User: The target is a DUF1829 domain-containing protein from Lactobacillus: YNNIPVGEDLSLLGKSGRNSKFDIVVGRTRKKPQQAIKVVNTPINSNIANPLFRIIDVRESQPKTEFSVIANNINSPVSSDFKSAFKNYNIPVYSWSEREQWLSKFKLAM
The starting binder is a nanobody, numbered sequentially along its chain: QVQLQESGGGLVQAGGSLRLSCAASGSSIKNILVGWYRQAPGKQREFVAISFSSDTDYAGSVKGRFTISRDNAKNTVYLQMNSLEPEDTAVYYCNVRIGYVAYWGQGTQVTVSA

Backbone model:
Amino acid sequence: YNNIPVGEDLSLLGKSGRNSKFDIVVGRTRKKPQQAIKVVNTPINSNIANPLFRIIDVRESQPKTEFSVIANNINSPVSSDFKSAFKNYNIPVYSWSEREQWLSKFKLAM
Amino acid sequence: QVQLQESGGGLVQAGGSLRLSCAASGSSIKNILVGWYRQAPGKQREFVAISFSSDTDYAGSVKGRFTISRDNAKNTVYLQMNSLEPEDTAVYYCNVRIGYVAYWGQGTQVTVSA
Repeated sequence: YNNIPVGEDLSLLGKSGRNSKFDIVVGRTRKKPQQAIKVVNTPINSNIANPLFRIIDVRESQPKTEFSVIANNINSPVSSDFKSAFKNYNIPVYSWSEREQWLSKFKLAM
Repeated sequence: QVQLQESGGGLVQAGGSLRLSCAASGSSIKNILVGWYRQAPGKQREFVAISFSSDTDYAGSVKGRFTISRDNAKNTVYLQMNSLEPEDTAVYYCNVRIGYVAYWGQGTQVTVSA
């Protein structure tokens, strides 16, 4: 497989019956599960609850999907409460400024 | 380990208000995700409201009418329901999520008459 399948702005059904939109969905391969990613452009305390709940809701109905957050820290530093909240729920947070270090895990692994 | 007890349900006329309470024991609700869900007869359980710290979010059908709040000192979550409509009739459940585990209360019946 020369290219990893990637969808943008895809909705996944959660356990609550709500559809939640994910900014990036990387399809399942032989070596990696499907990955669903939310982008949070202002990673501060007031933007924790919605993305957190939506990820957990979908995770409860899609146990084979891995979830993560890309935090856009260009104009707003990632608050410590934001980082701690997602860490406490086992959801990795990747800072956009550090994308060179983590991007390969989503696009090049087969 | 975590136990949740809902109260405050009942029968109310359309346009009325109710306040639901959910007392938690076995864990502090500080800095954890808490929420309210509801299930009408013959329907799937649906999302109503969530809270994390001071941040909240609501289902579109209840936004502007319902308010989730918490009192960390009393370890209690509240749902203030205003401008109730017959379509709000359901069993209401509070919920706490810690890591991968969801804890649920037993539910409290809310019935809104026309």
Where does it sit?

Model: All structures here are models, so every effect on binding is a prediction rather than a measurement. The site is mostly helical, with target I48, A49, L52, F53, I56 and Y89 forming a hydrophobic patch bordered by R18, R59 and E60. Binder L33, F47, I50 and F52 cover the patch, while CDR3 reaches R59, E60 and N90. This design is the first parent, and each mutant is compared with the best so far.

User: What does I50->T in CDR2 do?

Model: It is predicted to destabilize the complex greatly. Binder I50 rests against target F53, and with threonine no reliable binding mode emerges. A smaller, polar side chain probably covers that ring poorly.

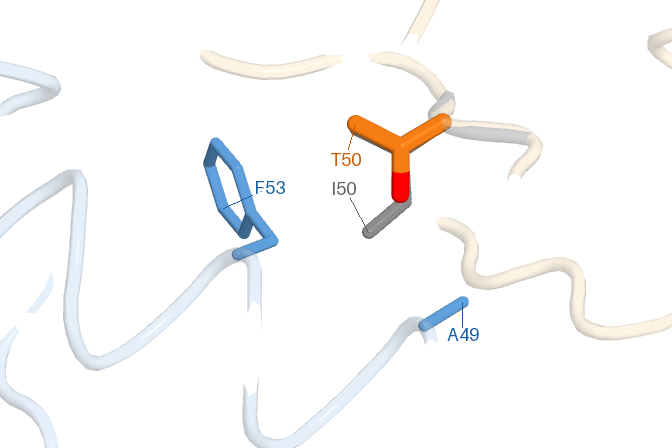
I50->T laid onto the parent's pose near target A49 and F53, with the old side chain gray, the new one orange and target residues blue. The close-ups each come from a single predicted structure, whose polar contacts are dashed; the description keeps to bonds found in a majority of the models.

User: And Y100->R in CDR3?

Model: Predicted affinity is essentially unchanged. The tyrosine lies against target R59 and N90. Arginine keeps the R59 contact, though it brings like charges together, and binder G99 loses its backbone hydrogen bond to R59. The parent stays.

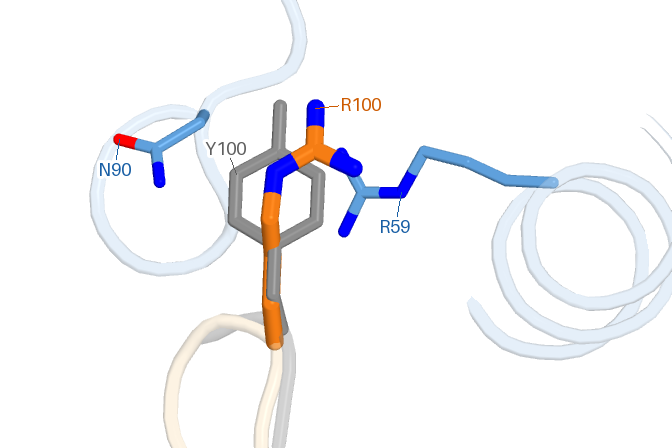
Y100->R with target R59 and N90.

User: What about D55->A/R97->Y?

Model: The pair is predicted to diminish binding sharply, and the model finds no convincing placement. In the parent, CDR2's D55 touches target S46 and A49, while CDR3's R97 forms a salt bridge with target E60. Tyrosine cannot supply that charge, but either mutation could be responsible.

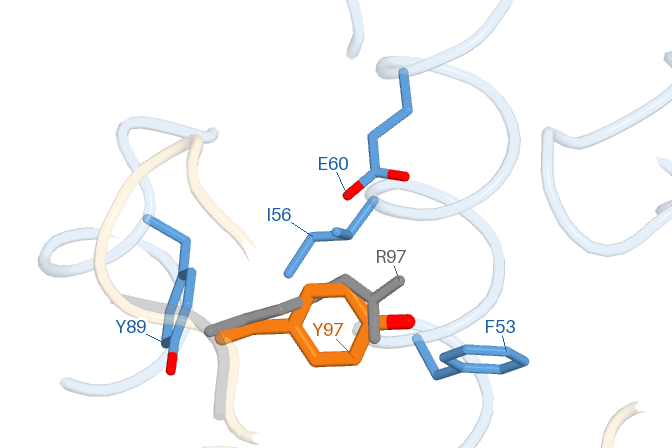
R97->Y with target F53, I56, E60 and Y89.

User: How does Y100->G fare?

Model: It is computed to be unfavorable, with the binder's position left uncertain. Glycine removes the side chain that meets target R59 and N90, and may also loosen the loop.

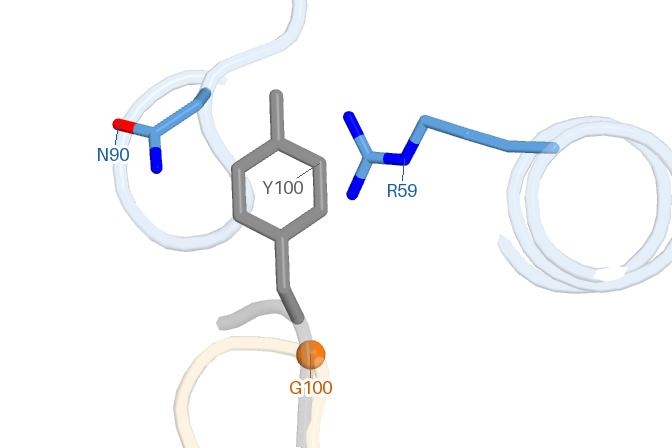
Y100->G with target R59 and N90.

User: And R97->K/Y100->R?

Model: Predicted affinity increases, and this mutant becomes the parent. K97 keeps arginine's salt bridge to target E60 and its backbone hydrogen bond to Y89. R100 lies against target R59, and binder D57 loses its hydrogen bond to N50. Since Y100->R alone is neutral, lysine seems to help, by itself or together with R100, though the contacts don't show why.

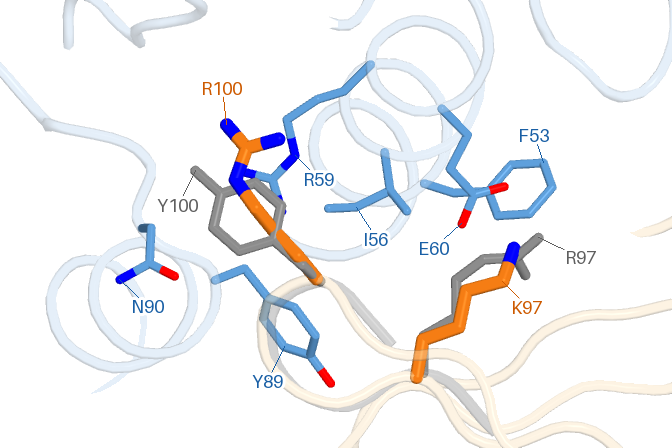
R97->K/Y100->R with target F53, I56, R59, E60, Y89 and N90.

User: What happens with G99->Y in CDR3?

Model: It is predicted to destabilize the complex. Tyrosine reaches target N90 but gives up glycine's backbone hydrogen bond to R59. Binder D55 and D57 gain hydrogen bonds to target A49 and N50, while D57 loses a salt bridge to R54. The loop may favor glycine's backbone freedom.

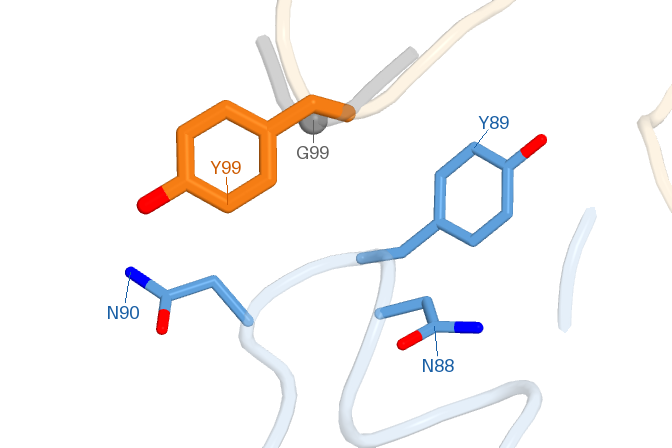
G99->Y with target N88, Y89 and N90.

User: And R100->P?

Model: Predicted affinity decreases steeply, and no dependable pose remains. Proline lacks arginine's long reach along target R59, and its rigid backbone may distort CDR3.

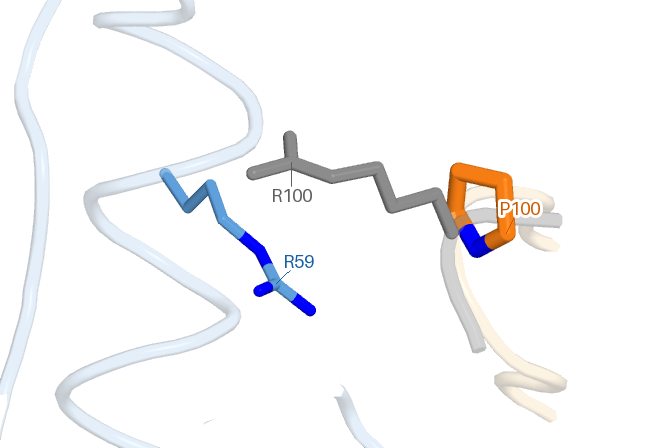
R100->P with target R59.

User: What about K97->R/R100->F?

Model: This combination is computed to be unfavorable. R97 retains the bonds to target E60 and Y89 but fits less closely against E60. F100 touches target R59 and N90 without any charge repulsion, and binder D57 regains its hydrogen bond to N50. The result fits a preference for lysine at 97, although the two effects cannot be separated.

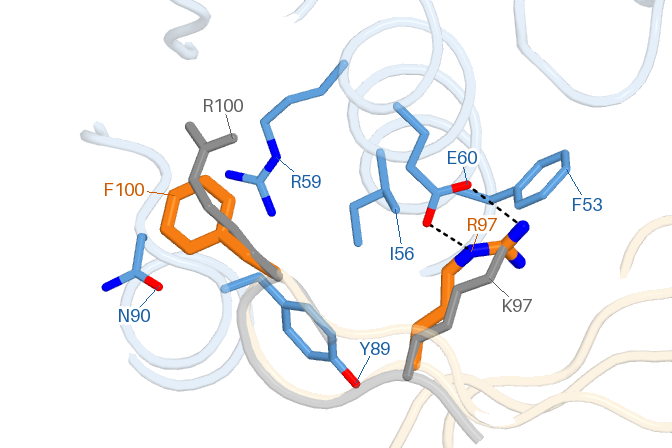
K97->R/R100->F with target F53, I56, R59, E60, Y89 and N90.

User: And D57->P/K97->R?

Model: A large drop in affinity is predicted, with no trustworthy placement. In this parent, CDR2's D57 forms salt bridges with target R18 and R54. Proline removes that charge and constrains the backbone, a plausible cause, but the return to arginine at 97 may contribute.

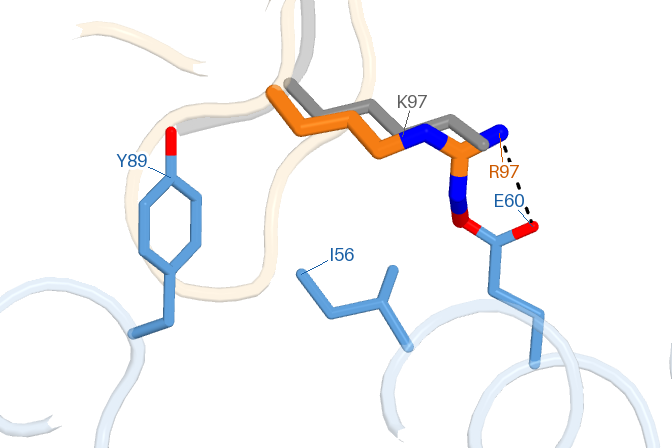
K97->R with target I56, E60 and Y89.

User: What does F52->Y in CDR2 do?

Model: It makes no appreciable difference to predicted binding, so the parent stays. The ring still lies on target I48, A49 and L52, and now touches A85. Binder D55 and D57 gain hydrogen bonds, while D57's salt bridges and G99's bond to target R59 disappear. These changes may cancel.

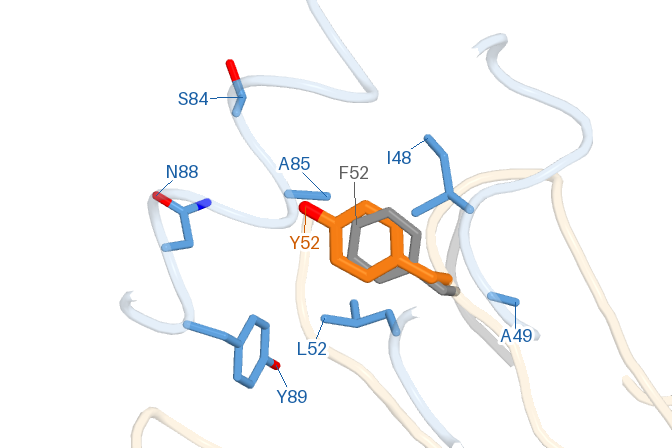
F52->Y with target I48, A49, L52, S84, A85, N88 and Y89.

User: How about I50->L/G99->N?

Model: Together they are predicted to destabilize the complex severely, leaving the pose unresolved. Leucine reshapes the side chain facing target F53, and asparagine replaces the glycine whose backbone bonds to target R59. This mutant alone cannot apportion the loss.

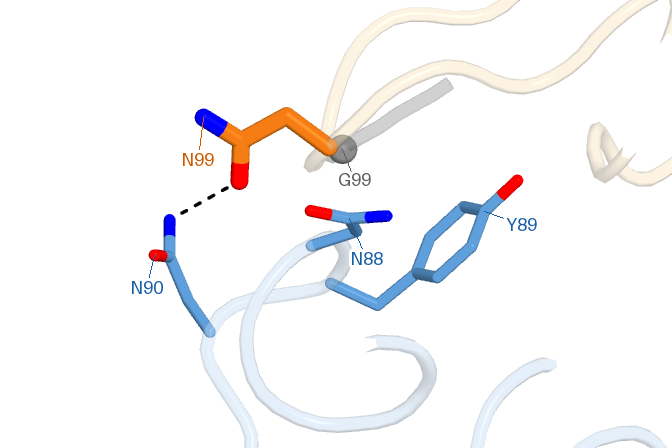
G99->N with target N88, Y89 and N90.

User: And G99->A?

Model: It is predicted to diminish binding. The backbone hydrogen bond to target R59 survives, and binder D57 gains one to N50, so the contacts don't explain the decline. Even a methyl group may disturb the loop's preferred shape.

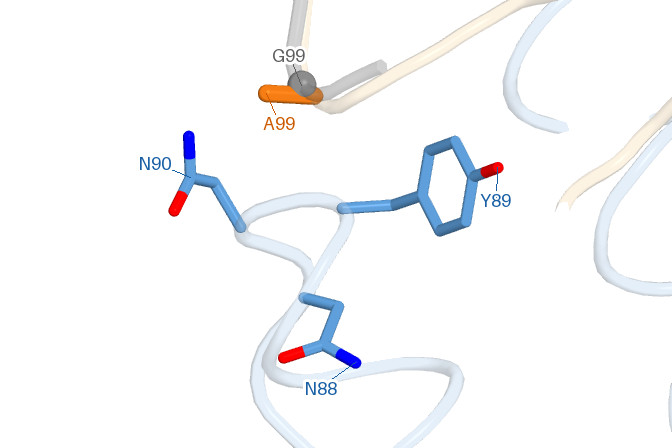
G99->A with target N88, Y89 and N90.

User: What about G99->N by itself?

Model: Predicted affinity decreases. Asparagine trades the backbone bond to target R59 for a hydrogen bond to N90, and binder D57 loses its salt bridge to R54. Small, polar and aromatic replacements all trail glycine, suggesting that the backbone is what matters. The drop is milder than with I50->L/G99->N, so leucine probably adds a cost there.

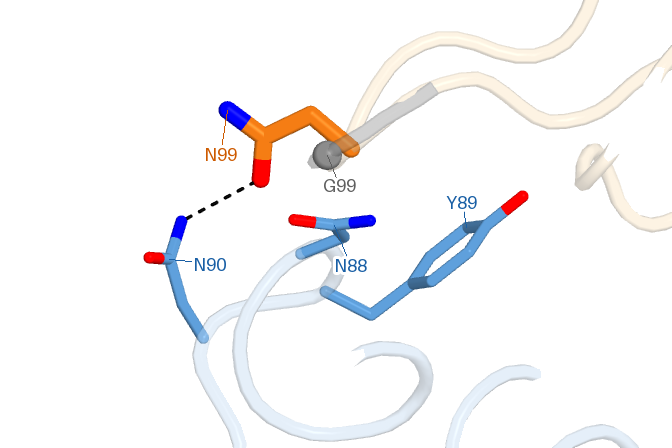
G99->N with target N88, Y89 and N90.

User: And L33->F in CDR1?

Model: It is predicted to boost binding and is carried forward as the parent. Leucine touches target L52, I56 and Y89. Phenylalanine adds A49 and F53 and keeps the backbone hydrogen bond to Y89, probably filling the hydrophobic patch better. The binder also shifts: its K30 and N31 engage target D81, its F47 and D57 leave R18, and its I50 draws away from F53.

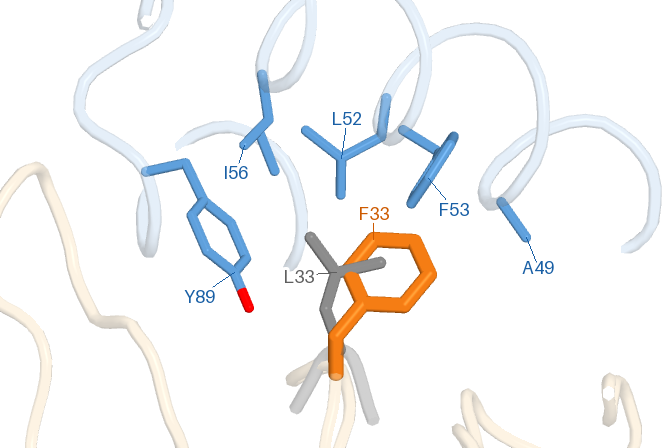
L33->F with target A49, L52, F53, I56 and Y89.

User: What does I98->G in CDR3 do?

Model: It is computed to be strongly unfavorable. Isoleucine only grazes target N88 and Y89, and glycine still brushes Y89. The contacts with target D81 vanish, while others form with S16, R18 and F53. So little direct contact hardly explains the loss; I98 may instead support the loop.

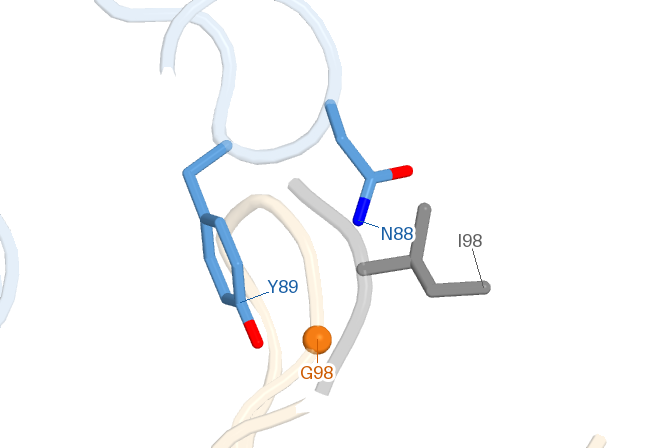
I98->G with target N88 and Y89.

User: And I50->Y?

Model: This mutation is predicted to stabilize the complex, making it the new parent. Isoleucine has only a glancing contact with target F53, whereas tyrosine sits against both A49 and F53. The pose moves again, giving up target D81 and bringing framework residue F47 onto target S16, R18 and F53. The larger ring plausibly closes a gap.

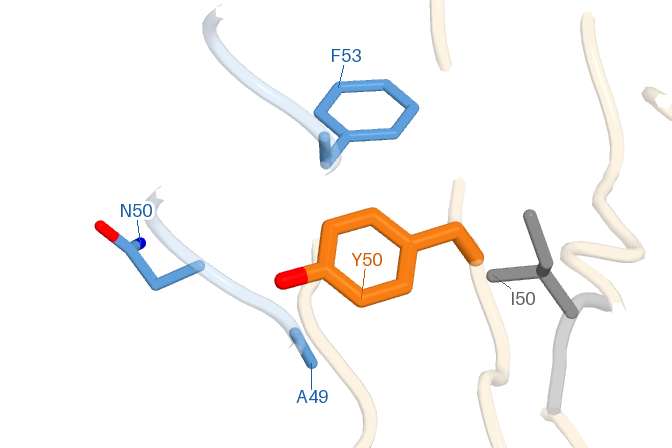
I50->Y with target A49, N50 and F53.

User: What about Y50->K?

Model: Predicted affinity decreases dramatically, and the model cannot place the binder with confidence. Lysine replaces the ring on target A49 and F53 with a flexible, charged chain. Like threonine, it seems a poor match for this nonpolar surface.

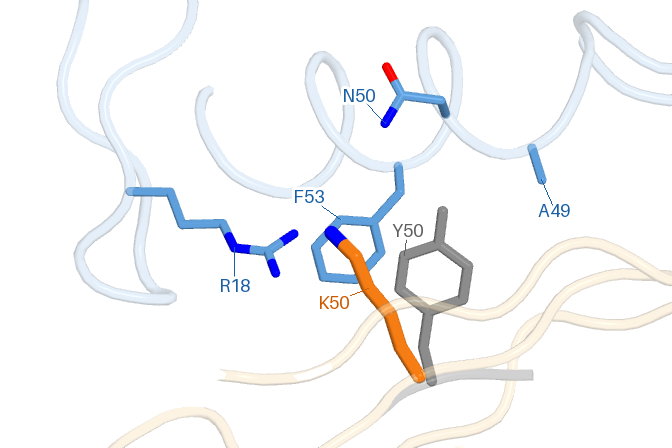
Y50->K laid onto the parent's pose near target R18, A49, N50 and F53.

User: Which design comes out best, and what does this target want?

Model: The best carries L33->F/I50->Y/R97->K/Y100->R. Its interface is modelled with confidence, and its predicted binding is far stronger than the starting design's.

Its sequence is: QVQLQESGGGLVQAGGSLRLSCAASGSSIKNIFVGWYRQAPGKQREFVAYSFSSDTDYAGSVKGRFTISRDNAKNTVYLQMNSLEPEDTAVYYCNVKIGRVAYWGQGTQVTVSA

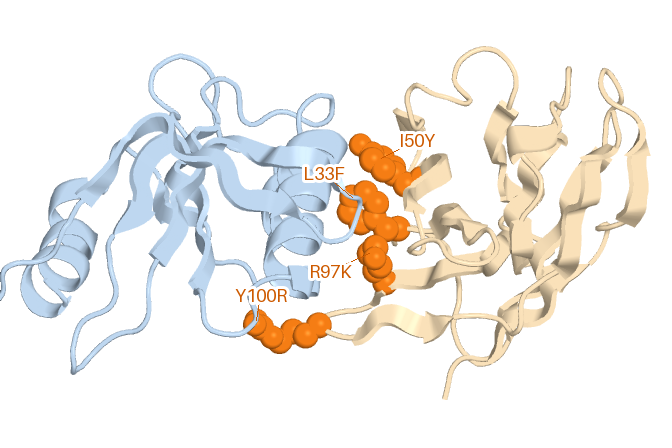
The whole final complex, with the target pale blue, the binder pale orange and the side chains that differ from the start as orange spheres.

The predictions favor aromatic cover for the hydrophobic patch. Binder F33 spans target A49, L52, F53, I56 and Y89, with Y50 and F47 joining it around F53. Binder position 52, beside target I48 and A49, accepts phenylalanine or tyrosine.

At the rim, they favor a positive residue at binder 97, apparently best as lysine, opposite target E60, and an aspartate at 57 facing target R18, although neither is tested in isolation. CDR3 does best with isoleucine at 98, glycine at 99 and a sizeable side chain such as arginine or tyrosine at 100, along target R59.

They disfavor threonine or lysine at binder 50, glycine at 98, added side chains at 99, and glycine or proline at 100.